# Reshaping a nanobody's loops against a DUF4177 protein

A glutamate on one of the target's helices sat at the center of this site, where both CDR2 and CDR3 of the starting nanobody met it. The target was a DUF4177 domain-containing protein from Roseobacteraceae, and the sequence may cover only one domain.

Target: MKQFENEVMTFKNGSARDGVKMRDTLSELGLAGWEVVSVVPCDLGSRELMVFLKRELDEAAASQEDAA

Starting nanobody: QVQLQESGGGLVQAGGSLRLSCAASGNTRSILVMGWYRQAPGKERELVASISLRGRANYADSVKGRFTISRDNAKNTVYLQMNSLKPEDTAVYYCAAADLLRGTIYDLEESDYDYWGQGTQVTVSS

Folding the sequences together gives this model.
Amino acid sequence: MKQFENEVMTFKNGSARDGVKMRDTLSELGLAGWEVVSVVPCDLGSRELMVFLKRELDEAAASQEDAA
Amino acid sequence: QVQLQESGGGLVQAGGSLRLSCAASGNTRSILVMGWYRQAPGKERELVASISLRGRANYADSVKGRFTISRDNAKNTVYLQMNSLKPEDTAVYYCAAADLLRGTIYDLEESDYDYWGQGTQVTVSS
Repeated sequence: MKQFENEVMTFKNGSARDGVKMRDTLSELGLAGWEVVSVVPCDLGSRELMVFLKRELDEAAASQEDAA
Repeated sequence: QVQLQESGGGLVQAGGSLRLSCAASGNTRSILVMGWYRQAPGKERELVASISLRGRANYADSVKGRFTISRDNAKNTVYLQMNSLKPEDTAVYYCAAADLLRGTIYDLEESDYDYWGQGTQVTVSS
């Protein structure tokens, strides 16, 4: 049975530079197996974005996590 | 939880080299940035170098060109190659690791690092 971890992050959304920082951070998370599920604004002005992520647990990582 | 274990510290003459290692164990899949801080007697702890999963490295100005940070993701280990050592490099060196799920990789401060090693002493004699 596939199992998933879930995480939530916030990102600033006020400039093109904020977009570059977000892209680069999501790229790091992608190497760690995180997939973006959805993005929602934190407020009416959309100055921050809430990003929902999931990552599939692999068999080796699941075994190690059970020990903790 | 993540445990960090430093090794490679010691006494070296000015102009010499040392290589520090830091092995991470535990829930290492949550770690996106690893790095090194140092604290000399009577001084504040300062960033020396950091490195992301993709290999993006940052260095303090005082060590640029002399120190190189690298990371072996398969071994969950970060290294600091310290060349052309000076007496001013004398400090306790701490390995640190951050879970970036609270923010971006660009704006990390010391307080953003969740996990810390016990430190290893580096002493550079003149």

Numbering runs sequentially along each chain, not by an antibody scheme. The glutamate was E28, on a helical face with K21, D24, T25 and L29, beside strands carrying E7, M9, F11 and R55. All structures and binding outcomes here were predicted, and none was measured.

Each candidate was built on and compared with the template, the best design so far. Changed residues always belong to the nanobody, and their contact partners to the target.

## R56I/D99N

Neither R56 in CDR2 nor D99 in CDR3 had a steady partner. Replacing both was predicted to stabilize the complex, and this candidate became the template. I56 packed against the target's D24, while N99 still made no steady contact. The added packing may have helped, though the changes were not tested separately.

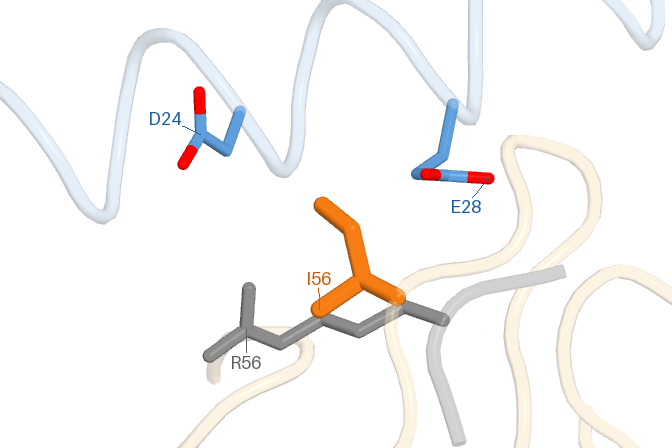
R56I near the target's D24 and E28, with the old side chain gray, the new one orange and target residues blue. Each close-up shows one of several predicted models, with close polar atoms joined by dashes; the text goes by what most predictions agree on, which may be fewer bonds.

## G26H/R54V/G103N/I105H

R54 formed a salt bridge with D24, lay against S27, E28 and L31, and hydrogen-bonded to E28 through its backbone. I105 in CDR3 packed on E28 and made a backbone hydrogen bond to T25. G26 in CDR1 only grazed Q64, as G103 did M9, F11 and T25.

The candidate was a far poorer predicted binder, with no reliable docking position. Disturbing both loops' hold on the helix was a plausible cause.

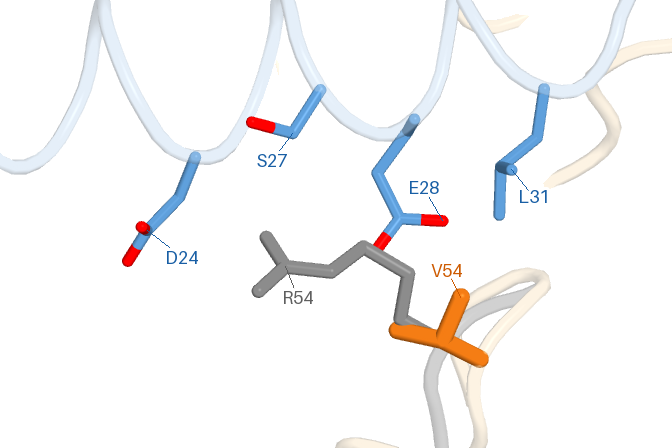
R54V, overlaid on the earlier pose, with the target's D24, S27, E28 and L31.

## S52T/R54N

S52 in CDR2 touched and hydrogen-bonded to E28, while R54 reached D24. This pair gave a better predicted binder and was carried forward. T52 kept the serine's contacts, as another small hydroxyl residue could. N54 retained the backbone bond and packing on E28 and L31 but lost the salt bridge, which therefore seemed dispensable. The contacts did not explain the gain.

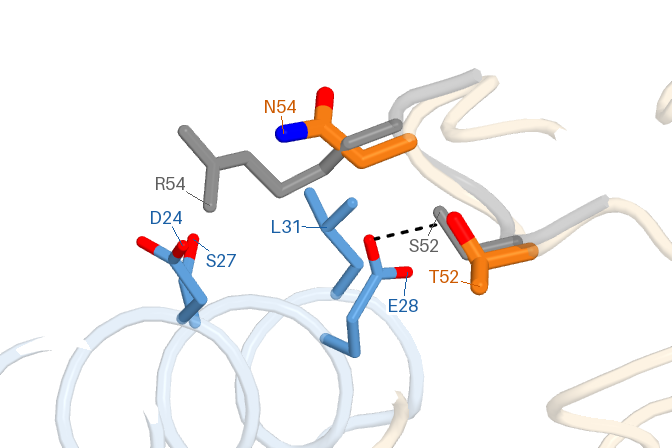
R54N and S52T beside the target's D24, S27, E28 and L31.

## L32M/Y106T

L32 in CDR1 rested on the target's L29. Y106 in CDR3 lay against K21 and D24 and hydrogen-bonded to D24. The changes were predicted to destabilize the complex greatly. M32 kept L29 and added A32, but T106 had no steady partner. Threonine was probably too short to replace the tyrosine's ring and distant hydroxyl.

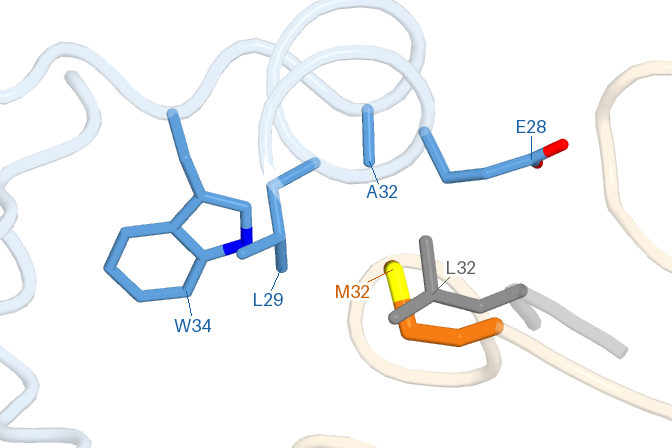
L32M with the target's E28, L29, A32 and W34.

## S30D/L32I/L100P/G103V

In CDR1, S30 hydrogen-bonded to R55 and L32 touched L29. In CDR3, L100 packed on E7 and G103 brushed M9 and T25. Together the changes were predicted to stabilize the complex, making this the template.

D30 formed a salt bridge with R55, and I32 reached both L29 and A32. P100 and V103 made only light contact, but neighboring L101 now packed on E7, L29 and W34. Proline may have stiffened the loop favorably, although no single change could be credited.

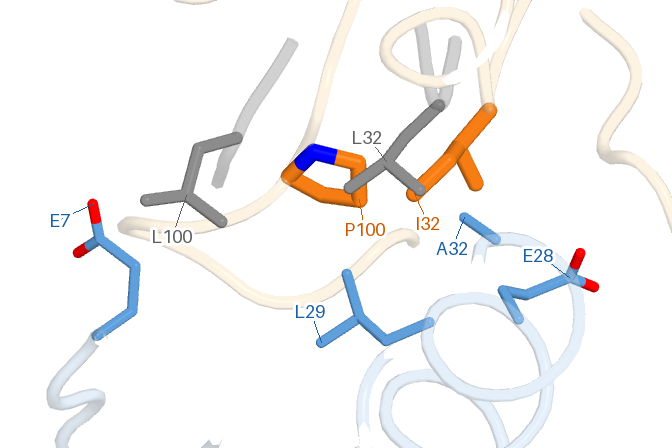
L32I and L100P near the target's E7, E28, L29 and A32.

## L53A/I105G

The nanobody's L53 packed on L31 and made a backbone hydrogen bond to E28. I105 covered D24, T25 and E28. Shrinking both produced a much poorer predicted binder that found no dependable pose. The loss of nonpolar surface, perhaps with added flexibility from glycine, was the likely cause.

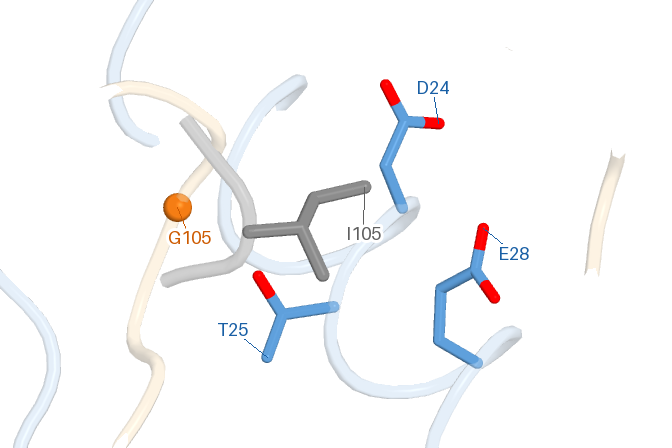
I105G with the target's D24, T25 and E28.

## L101F/D107P

L101 sat against E7, L29 and W34, and D107 in CDR3 formed a salt bridge with K21. A large destabilization was predicted. F101 touched M9 instead, P107 had no steady partner, and the nanobody's T104 left F11 and K21. The bulkier ring, the missing charge or proline's constrained backbone could each have shifted CDR3.

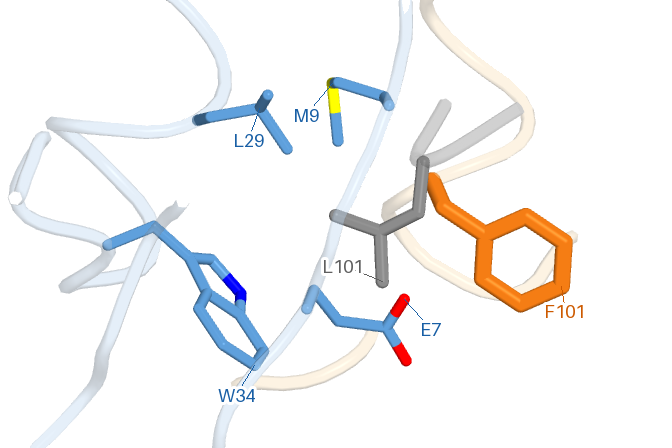
L101F among the target's E7, M9, L29 and W34.

## D30S/N54R

These changes restored starting residues. D30 had paired with R55, and N54 now hydrogen-bonded to S27 and E28. Predicted binding was about the same, so the template stayed. S30 hardly reached R55, while R54 recovered its salt bridge to D24. One charge pair may have offset the other, or neither mattered much.

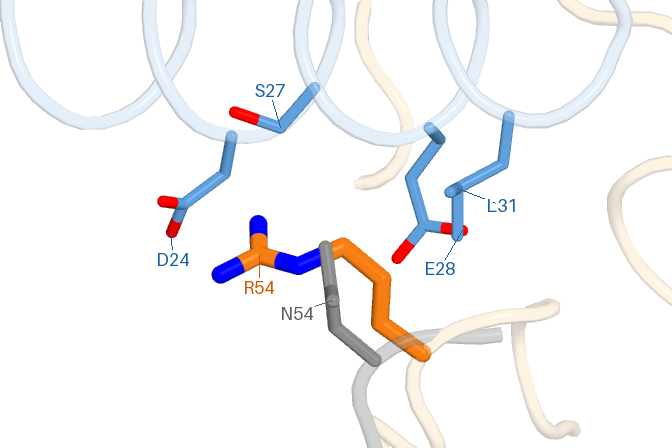
N54R beside the target's D24, S27, E28 and L31.

## I31A/A57T

Neither I31 in CDR1 nor A57 in CDR2 touched the target steadily. The candidate was a better predicted binder and took over as template. The new residues had no steady partners either, but the nanobody's R29 gained a salt bridge with E5, and P100 settled on L29. Any benefit was probably indirect, through loop shape.

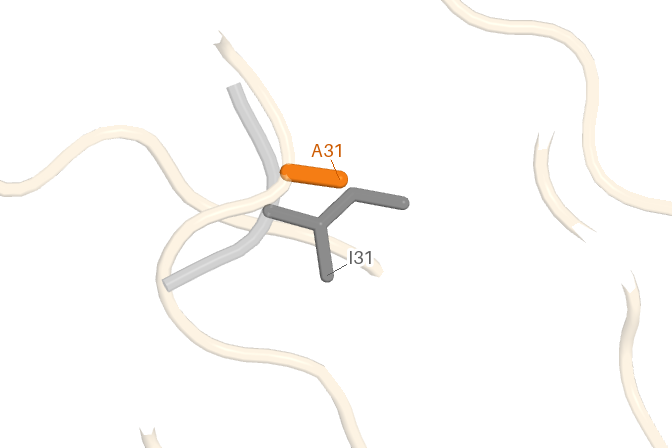
I31A, with no target residue close enough to draw.

## N54F/L101N

N54 hydrogen-bonded to S27 and E28, and L101 packed on E7, L29 and W34. This pair was predicted to destabilize the complex severely, and no convincing pose emerged. Both changes plausibly mismatched their surroundings, putting a nonpolar ring among polar groups and an amide against a largely hydrophobic patch.

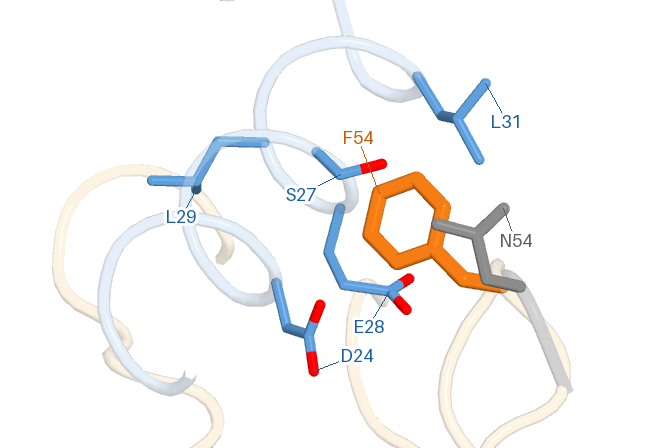
N54F, overlaid on the earlier pose, with the target's D24, S27, E28, L29 and L31.

## L101I/D107N

L101 lay on the patch around W34, and D107 paired with K21. Though conservative, the changes made a far poorer predicted binder. I101 kept all the leucine's partners, whereas N107 lost K21, as did the nanobody's T104. That pointed toward the missing negative charge, since asparagine is close to aspartate in shape.

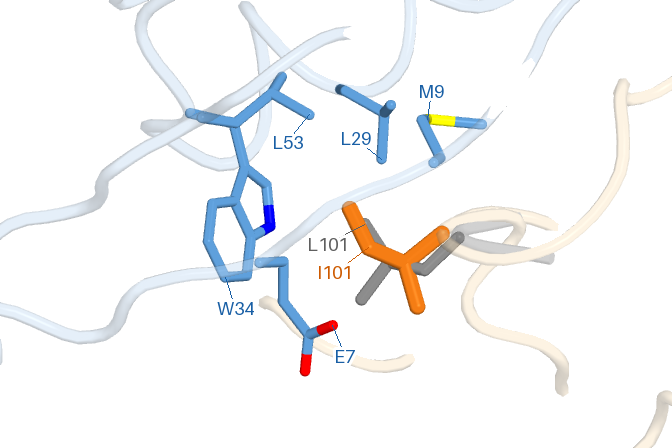
L101I with the target's E7, M9, L29, W34 and L53.

## L53I/N54Q

The nanobody's L53 packed on L31, N54 hydrogen-bonded to S27 and E28, and both bonded to E28 through their backbones. Predicted stability hardly moved, and the template was retained. I53 reproduced the leucine's contacts. Q54 lost the side-chain hydrogen bonds but touched L31. Both backbone bonds survived, suggesting that they mattered more than the exact side chains.

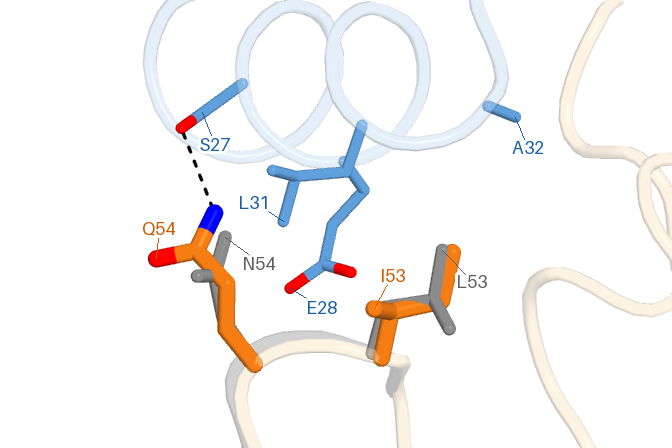
N54Q and L53I near the target's S27, E28, L31 and A32.

## D30E/I56L/N99D/I105M

D30 paired with R55, I56 touched D24, and N99 skimmed L29 and W34. I105 covered D24, T25 and E28, with its backbone bonded to T25. The result was a poorer predicted binder. E30 lost the salt bridge, L56 left D24, D99 had no steady partner, and M105 lost T25. Several small losses of fit may have added up.

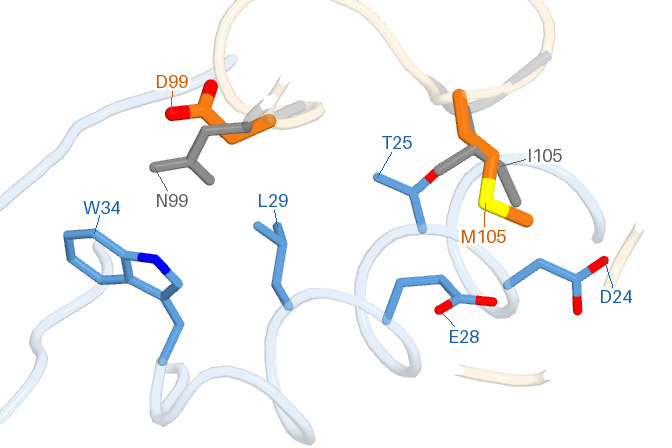
I105M and N99D with the target's D24, T25, E28, L29 and W34.

## T52R/D107A

T52 hydrogen-bonded to E28, and D107 held K21. These changes were predicted to destabilize the complex sharply. R52 gained a salt bridge to E28, but N54 lost its side-chain hydrogen bonds and I56 left D24, perhaps crowded by the arginine. A107 made no steady contact. The new charge pair apparently could not make up for these losses.

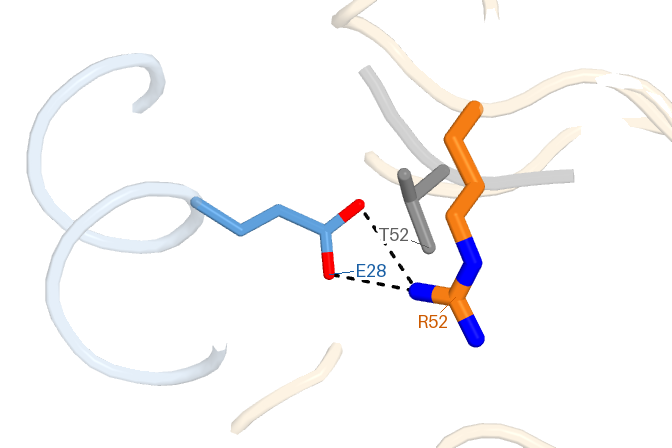
T52R beside the target's E28.

## L53N/I105K

The nanobody's L53 rested on L31, and I105 on D24, T25 and E28. The candidate was a much poorer predicted binder. N53 preserved the leucine's contacts, but K105 lost the helix and only brushed M9, while T104 left F11 and K21. Despite the nearby acids, position 105 seemed to need compact packing more than positive charge.

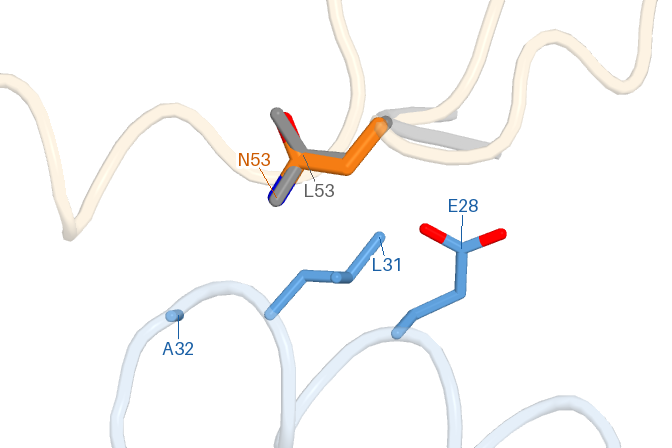
L53N with the target's E28, L31 and A32.

## L101F/Y106E

L101 packed on E7, L29 and W34, while Y106 touched K21 and hydrogen-bonded to D24. The pair was predicted to destabilize the complex. This time F101 kept the leucine's partners and added M9. E106 still touched K21 but lost the hydrogen bond and placed a negative charge near D24, making it the likelier source of the drop.

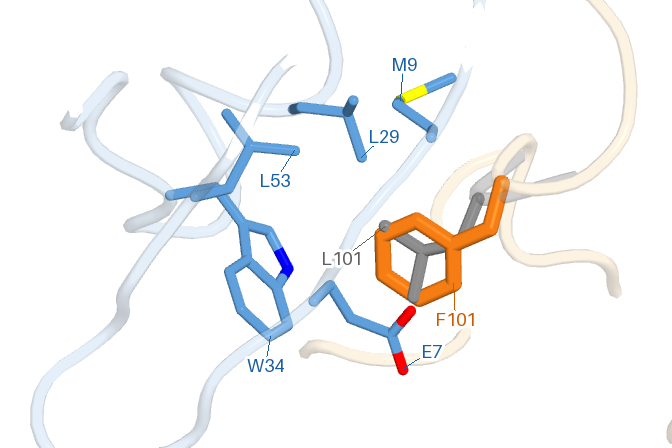
L101F near the target's E7, M9, L29, W34 and L53.

## G26N/N54H

G26 had no steady partner, and N54 hydrogen-bonded to S27 and E28. The candidate was neither a better nor a poorer predicted binder, and the template stood. N26 made no steady contact. H54 kept the bonds to E28 and packed on S27 and L31, suggesting that a polar ring could stand in for the amide.

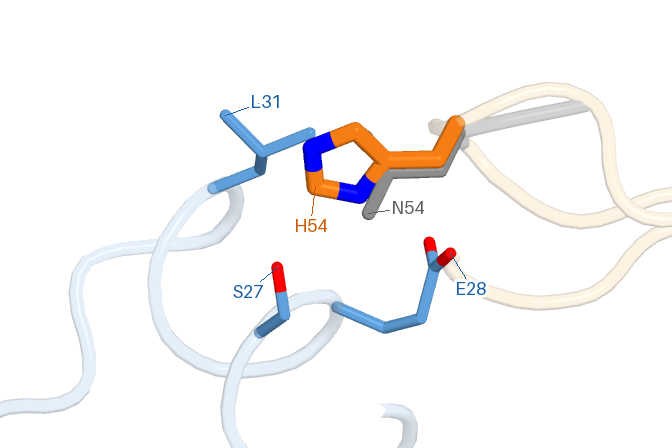
N54H with the target's S27, E28 and L31.

## D30Y/L101I/T104W/D107Y

D30 and D107 formed salt bridges with R55 and K21, respectively. L101 lay on the W34 patch, and T104 touched F11 and K21. The changes were predicted to destabilize the complex substantially.

Yet contacts spread. Y30 hydrogen-bonded to E5, I101 added M9, W104 reached T10, K12 and D18, and Y107 hydrogen-bonded to K21. The broader coverage probably failed to repay the lost salt bridges.

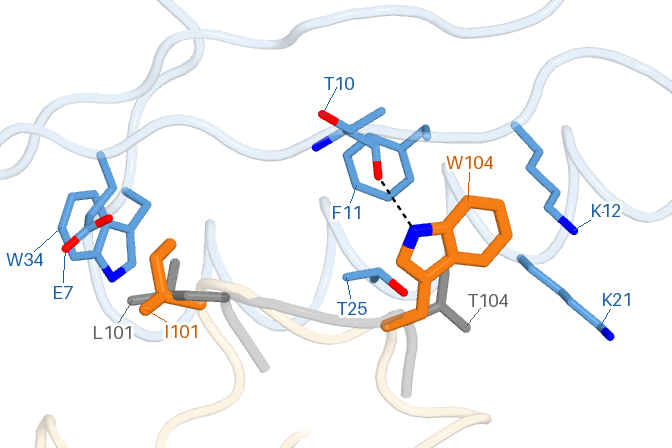
T104W and L101I with target residues including E7, F11, K21 and W34.

## N99F/T104S

N99 lay at the fringe of L29 and W34, and T104 packed on F11 and K21. This gave a poorer predicted binder. F99 packed on L29 and W34, but L101 lost W34 and S104 lost F11. The ring may have displaced the leucine, while serine lacked threonine's methyl group for packing.

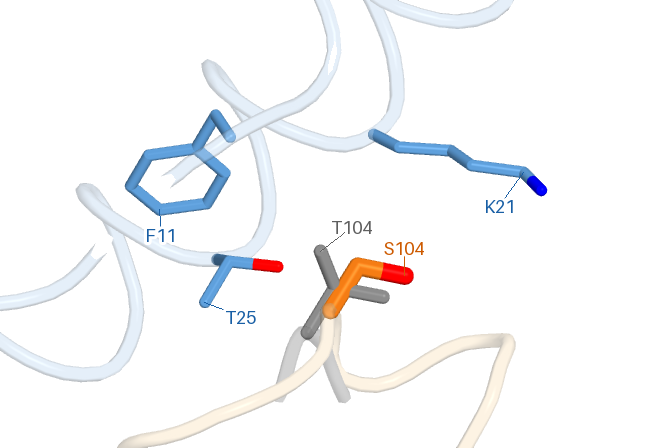
T104S beside the target's F11, K21 and T25.

## What the predictions favor at this site

The best design was the template reached with I31A/A57T, a far better predicted binder than the start, with a confidently modelled interface. It carried S30D/I31A/L32I/S52T/R54N/R56I/A57T/D99N/L100P/G103V.

Final nanobody: QVQLQESGGGLVQAGGSLRLSCAASGNTRDAIVMGWYRQAPGKERELVASITLNGITNYADSVKGRFTISRDNAKNTVYLQMNSLKPEDTAVYYCAAANPLRVTIYDLEESDYDYWGQGTQVTVSS

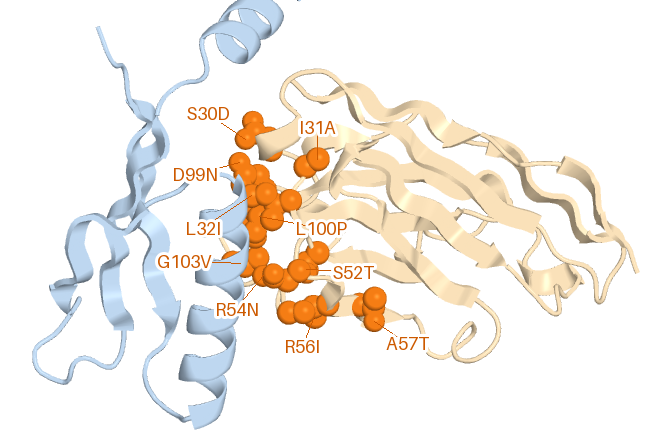
The final complex, with the target pale blue, the nanobody pale orange and side chains that differ from the start as orange spheres.

Changes always came in groups, so these preferences are inferences. In CDR3, the predictions favored leucine at 101 against the target's L29 and W34, threonine at 104 against F11, isoleucine at 105 on the helix, tyrosine at 106 bonding to D24, and aspartate at 107 pairing with K21. Every candidate that replaced D107 was a far poorer predicted binder.

In CDR2, they favored surrounding E28 with a small hydroxyl residue at 52 and backbone hydrogen bonds from 53 and 54. Leucine or isoleucine suited 53, and asparagine, arginine, glutamine or histidine suited 54, with isoleucine at 56 packing on D24. In CDR1, R29 and D30 complemented the target's E5 and R55, though the D30 pairing appeared less critical.

The predictions argued against removing the charge at 107, shrinking 105 or 106, placing a charge at 105 or an acid at 106, and putting nonpolar residues at 54. They also gave no support to adding bulk merely to touch more of the target.